Ranking minibinder variants against a DUF2007 protein

A phenylalanine sits on a strand of the target, a DUF2007 domain-containing protein from Alphaproteobacteria, in a site lined with leucines and edged with charges. An 86-residue minibinder covers it with its second and third helices. All structures and binding outcomes here are computer predictions, not measurements.

Target: MALVCVETLFSPVEAEIARTRLEAAGIDALLFDAGIASLIGPGVSGIRLMVLAEDEASARRLLADPA

Starting binder: PSIKEYEEKQNEVKNAKSIEEMAFISVNLFAEVIGAKREEPGGKEVLKKINKKFREISYISRKSTDEKKARKEILKLLEEIKKLIQ

Here is the predicted structure of the unmutated complex.
Amino acid sequence: MALVCVETLFSPVEAEIARTRLEAAGIDALLFDAGIASLIGPGVSGIRLMVLAEDEASARRLLADPA
Amino acid sequence: PSIKEYEEKQNEVKNAKSIEEMAFISVNLFAEVIGAKREEPGGKEVLKKINKKFREISYISRKSTDEKKARKEILKLLEEIKKLIQ
Repeated sequence: MALVCVETLFSPVEAEIARTRLEAAGIDALLFDAGIASLIGPGVSGIRLMVLAEDEASARRLLADPA
Repeated sequence: PSIKEYEEKQNEVKNAKSIEEMAFISVNLFAEVIGAKREEPGGKEVLKKINKKFREISYISRKSTDEKKARKEILKLLEEIKKLIQ
């Protein structure tokens, strides 16, 4: 089972909102910050919203649908 | 993953050189654990608990400035996840 990135976000608040929307719809999701690059400053590394590959289509569909 | 495979990954996390490496190993473990539990009948509620604990690991790796405390908390969460898998 593989993880895929469905969105990269640059605000921790926006990232948590997106993750919570996926969780509310039953989609398992994780936020992942790409290592040491986050020490360079906001906007360089971003926060990756990761889901299982099988959930990619559903996750992208939900995130495209405005709340 | 089997319990033995999980424990091998726990040991890799324990021996990681940085919190970022601990997080990378844990993310790979998340995919394997979630994938295995999704195939089990009636596993959805335990998956939510497991997901929550992996989220806590990710949060610690992004926010912590106390490396000793962060390592301890991540390992504790992985042990709690192991109990949920069994």

Each variant is made from, and compared with, the best design so far. Mutations are always in the binder, and the partners they touch belong to the target.

F54K and K63L alter helix 3, where Phe54 grazes target Leu30 and Lys63 has no steady partner. The variant ranks worse than the start. Its binding position is too uncertain for contacts to explain why.

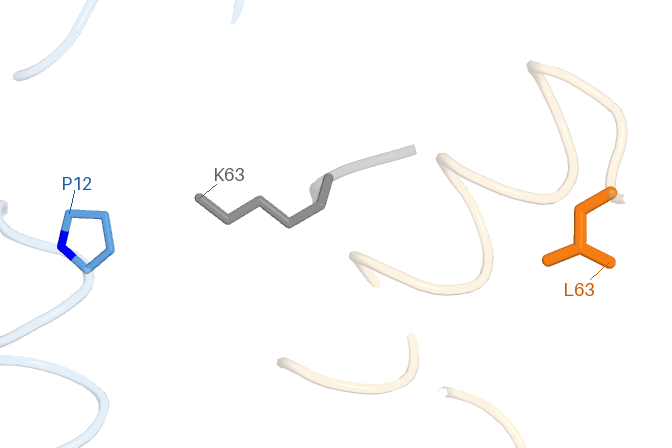
K63L near target Pro12, overlaid on the earlier pose, with the old side chain gray, the new one orange and the target blue. Here and below, any dashes link polar atoms that lie close in one sampled model; the text follows the consensus of the predictions, so the two can differ.

F30W and E39R alter helix 2, where Phe30 rests on target Leu3 and Leu30 and Glu39 makes no lasting contact. This variant is predicted to bind far better and is carried forward. Trp30 keeps both leucines and adds Asp28, Ala29, Met50, Val51 and Leu52, while Arg39 only brushes Met1. The larger ring probably drives the gain by covering more of the strands, though it is not tested alone.

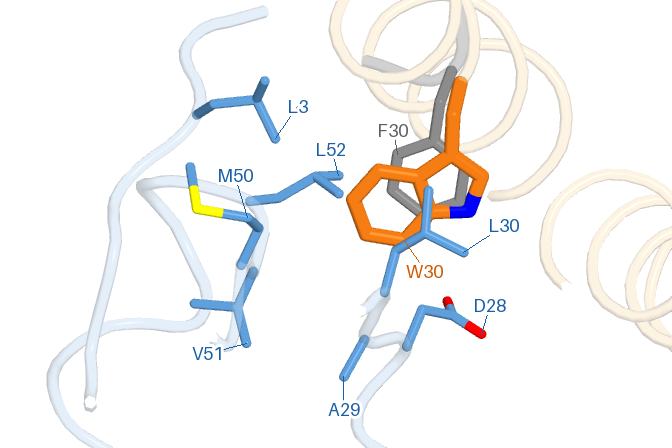
F30W with target Leu3, Asp28 to Leu30 and Met50 to Leu52.

F24I and A31F replace a ring against target Phe32 and a methyl group against Leu3. The pair ranks far worse. Ile24 still meets Phe32 and Phe31 adds Leu52, but binder Phe54 and Arg55 lose Leu30. Bulk at position 31 may shift the helices.

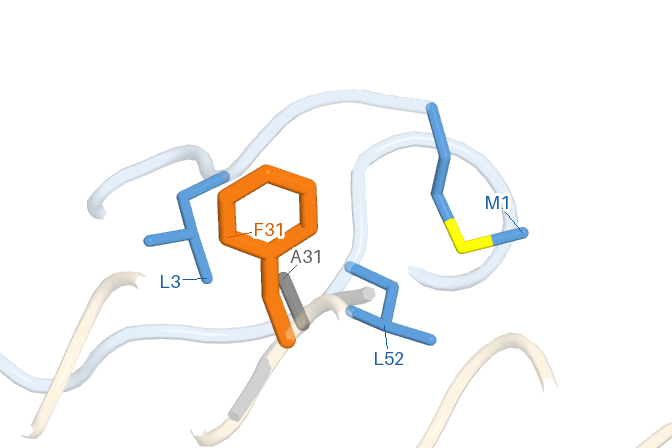
A31F with target Met1, Leu3 and Leu52.

A23G and V27L change Ala23, on target Phe32, and Val27, among Leu3, Leu30, Phe32 and Met50. Together they are expected to enhance affinity, and both stay. Leu27 has the same partners, while Gly23 hardly reaches Phe32. Leucine may fill this hydrophobic patch more fully, with glycine making room one turn away.

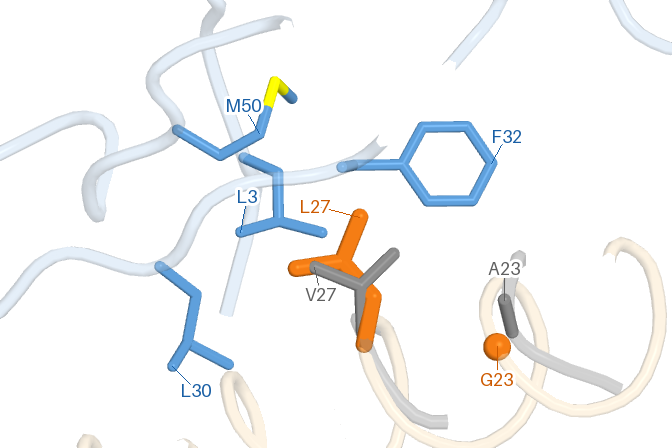
V27L and A23G with target Leu3, Leu30, Phe32 and Met50.

W30F and R55D replace Trp30, now on target Leu3 and Asp28 to Leu30, and Arg55, which pairs with Glu23 and lies against Arg19 and Leu30. A far weaker binder is expected. Phe30 retains those partners with a smaller ring, and Asp55 pairs with Arg19 but approaches Glu16. Reduced coverage and acid repulsion could both contribute.

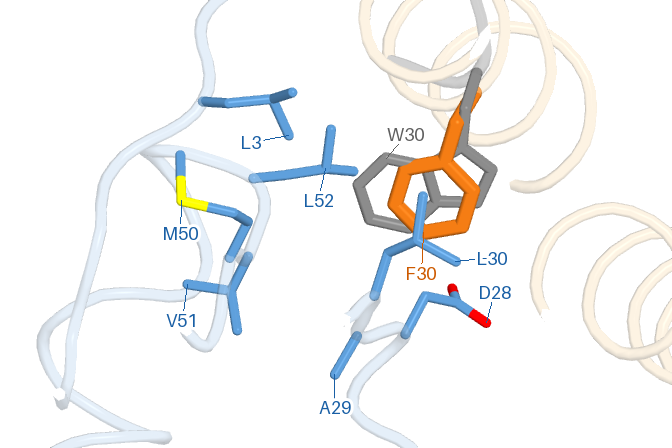
W30F with target Leu3, Leu30, Met50 and Leu52.

L27H and R39F change Leu27 in its hydrophobic patch and Arg39, now salt-bridged to target Glu54. The variant is far inferior by the score. His27 keeps Leu30 and Phe32 but loses Leu3 and Met50, and Phe39 merely skims Glu54. A polar ring likely suits the patch poorly, and the lost bridge may add to the cost.

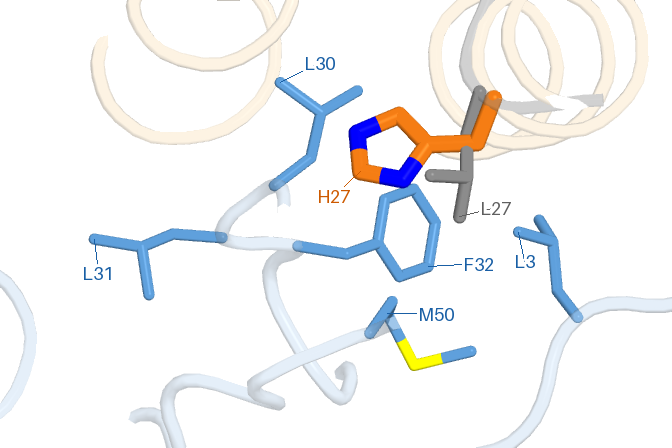
L27H with target Leu3, Leu30, Phe32 and Met50.

R38M and R55M replace two arginines, the first bridging to target Asp28, Glu54 and Asp55, the second to Glu23. Predicted binding is far worse. No reliable complex emerges, plausibly because neutral methionines cannot pair with these acids.

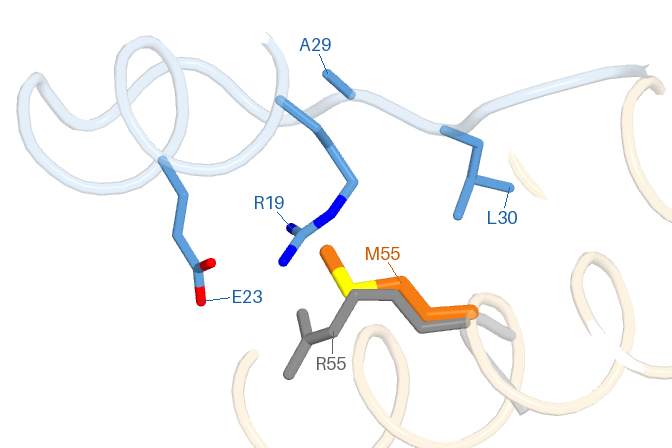
R55M overlaid on the earlier pose, with target Arg19, Glu23 and Leu30.

E20R and R55L change Glu20, which skirts the target loop around Gly35, and Arg55, the partner of Glu23. They are expected to reduce affinity sharply. Arg20 settles on Gly35, and Leu55 keeps Arg19 and Leu30 without the salt bridge. Packing alone may be insufficient at position 55.

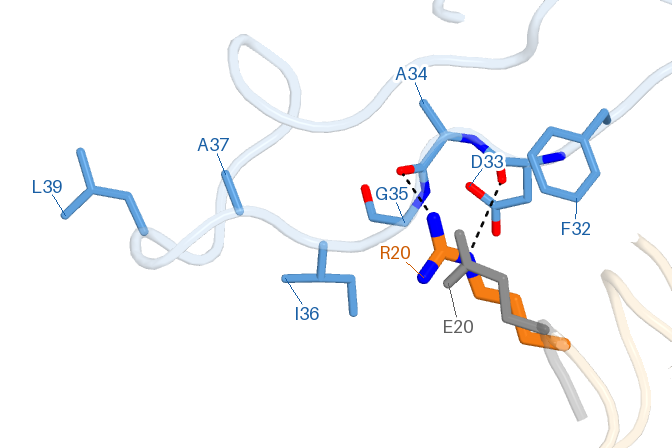
E20R with target Phe32 to Ala37 and Leu39.

E20F and N51D alter the same loop-facing glutamate and Asn51, which hydrogen-bonds to target Asp28. The variant ranks worse. Phe20 lies against Phe32, Ala34 and Ile36, but Asp51 loses the hydrogen bond and sits near Glu23. Repulsion there may outweigh the added packing.

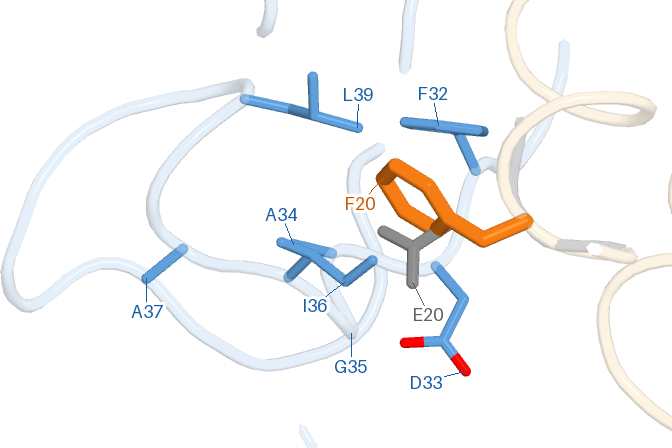
E20F with target Phe32 to Ala37 and Leu39.

N51Q and K63N lengthen the amide bonded to target Asp28 and replace a lysine that now grazes Pro12. The pair is predicted to bind better and is kept. Gln51 contacts Asp28 and hydrogen-bonds to Glu23 and the Ala29 backbone, while Asn63 only brushes Ile36. Binder Arg62 also gains a salt bridge to Asp33. Glutamine's reach is the likelier cause, although the mutations are not separated.

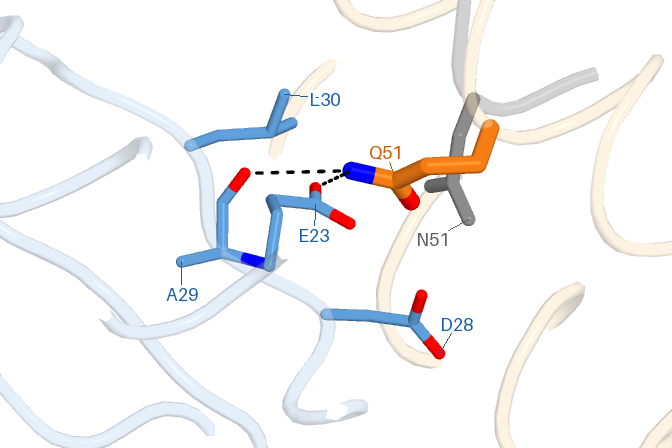
N51Q with target Glu23, Asp28, Ala29 and Leu30.

W30R and R38N replace the ring spanning the target strands and the arginine held by Asp28, Glu54 and Asp55. The variant ranks far worse. It cannot be placed with confidence, perhaps because a broad nonpolar surface and a set of charge pairs disappear together.

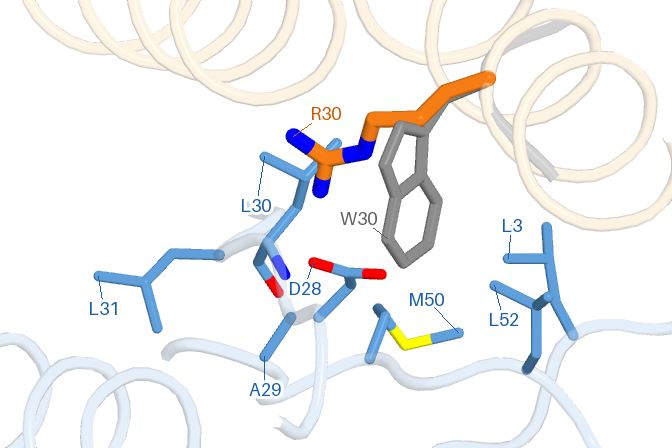
W30R overlaid on the earlier pose, with target Leu3, Leu30, Met50 and Leu52.

R55E and S64A change Arg55, paired with target Glu23 but close to positive Arg19, and loop residue Ser64, lightly touching Ile36 and Ala37. A weaker binder is expected. Glu55 pairs with Arg19 but faces Glu23, and Ala64 has no steady contact. Reversing the charge seems only to trade one repulsion for another, while giving up Leu30.

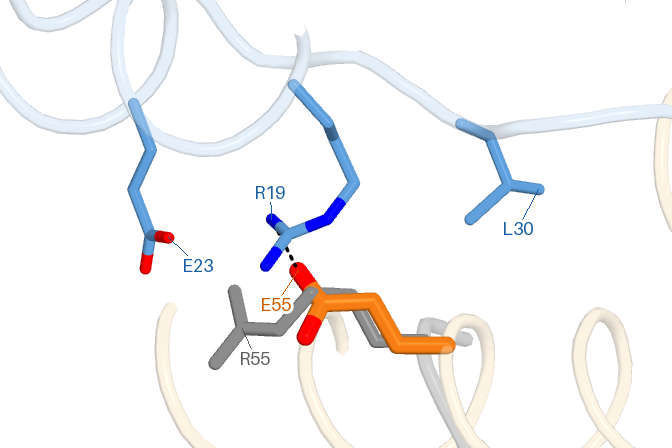
R55E with target Arg19, Glu23 and Leu30.

I19Y and A31Y replace Ile19, which skims target Ala37, and Ala31, on Leu3. The result is far inferior by the score. Tyr19 finds no stable partner. Tyr31 reaches Met1, Leu3 and Leu52, yet binder Arg62 loses its bonds to Asp33 and Ile36. As with phenylalanine, a large residue at 31 may gain local contacts at the expense of distant ones.

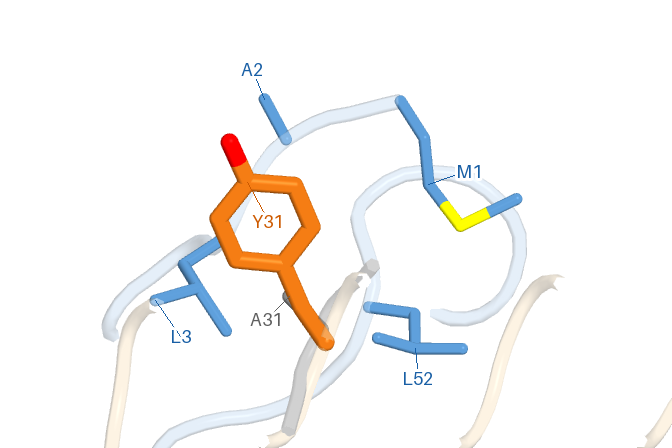
A31Y with target Met1, Ala2, Leu3 and Leu52.

E32Y and S61N change residues in faint contact with target Met1 and Gly35, respectively. The variant is predicted to bind worse. Tyr32 stays marginal, while Asn61 meets Phe32 and hydrogen-bonds to the Asp33 backbone. Losses elsewhere, including the salt bridge from binder Arg62 to Asp33, may outweigh that gain.

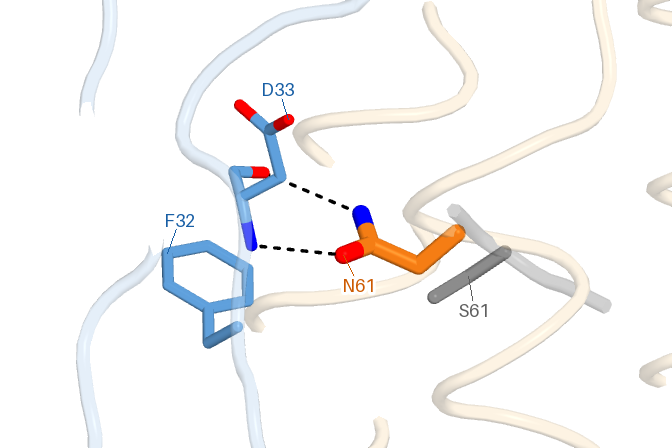
S61N with target Phe32 and Asp33.

A31M and R38Q enlarge the residue on target Leu3 and neutralize the one bridging Asp28, Glu54 and Asp55. A large drop in affinity is expected. With no dependable complex to inspect, crowding and lost charge pairing are only possible explanations.

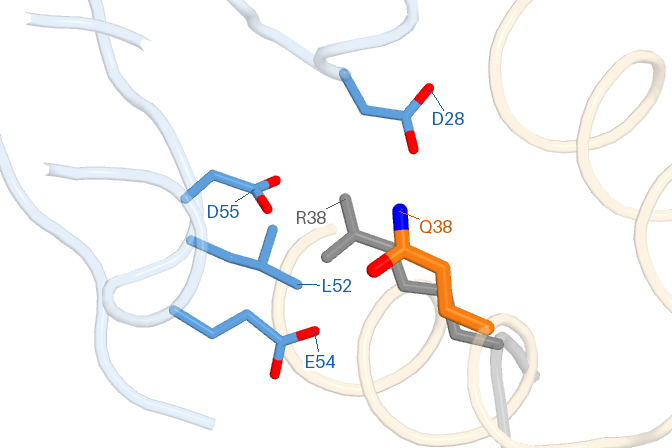
R38Q overlaid on the earlier pose, with target Asp28, Leu52, Glu54 and Asp55.

I19S and E20D shorten Ile19, just touching target Ala37, and Glu20, now resting on Ala34. The variant ranks worse. Ser19 has no lasting contact, Asp20 only grazes Phe32 and Gly35, and binder Arg62 loses its backbone bond to Ile36. The shorter side chains may hold this target loop less well.

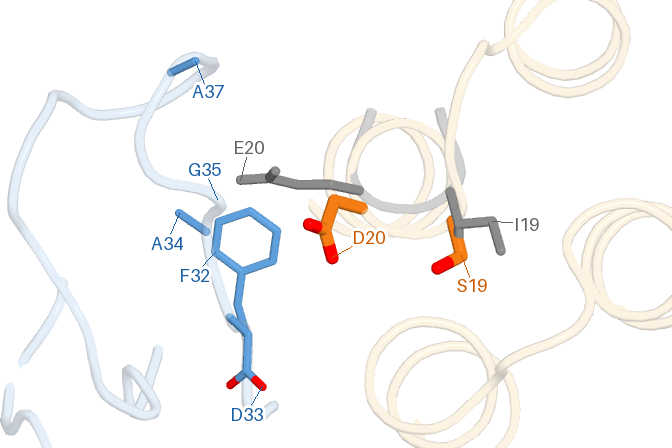
E20D and I19S with target Phe32 to Gly35 and Ala37.

G23M and F54K change Gly23, just within reach of target Phe32, and Phe54, now seated on Leu30. The variant is predicted to bind far worse. Its placement is unresolved, but methionine may crowd Phe32, and a charged lysine is probably a poor partner for leucine.

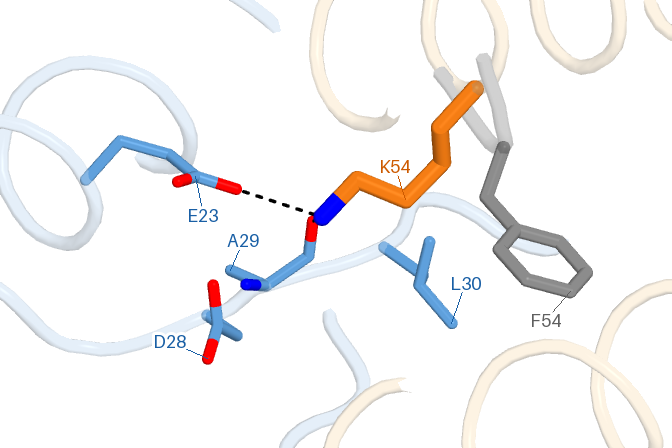
F54K with target Glu23, Asp28, Ala29 and Leu30.

The best design overall carries A23G, V27L, F30W, E39R, N51Q and K63N, and it ranks far better than the start, with a confidently predicted interface.

Final binder: PSIKEYEEKQNEVKNAKSIEEMGFISLNLWAEVIGAKRREPGGKEVLKKIQKKFREISYISRNSTDEKKARKEILKLLEEIKKLIQ

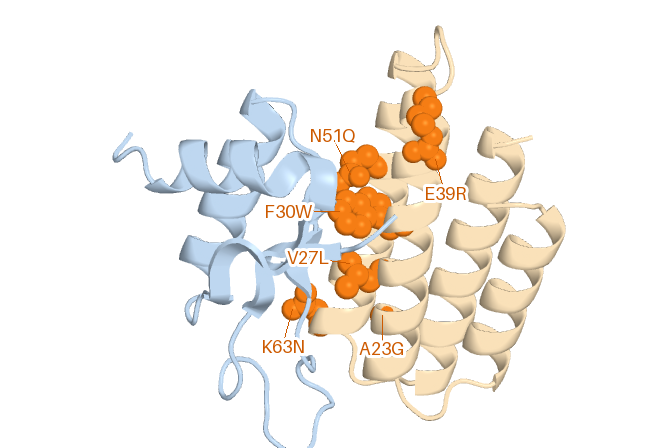
The final complex, target pale blue and binder pale orange, with side chains that differ from the start as orange spheres.

Because mutations come in pairs, preferences at single positions remain inferences. On binder helix 2, the predictions favor a hydrophobic face: Phe24 on target Phe32, Leu27 among Leu3, Leu30, Phe32 and Met50, and a broad Trp30 across the strands. Binder positions 23 and 31 appear best kept small, and Phe54 on helix 3 adds nonpolar cover for target Leu30.

Around this core, they favor long polar side chains: binder Arg38 for target Asp28, Glu54 and Asp55, Gln51 for Glu23 and the Ala29 backbone, Arg55 for Glu23, and Arg62 for Asp33. They disfavor polar or charged residues at binder positions 27, 30 and 54, bulk at 23 or 31, an acid at 51, and the loss of arginine at 38 or 55.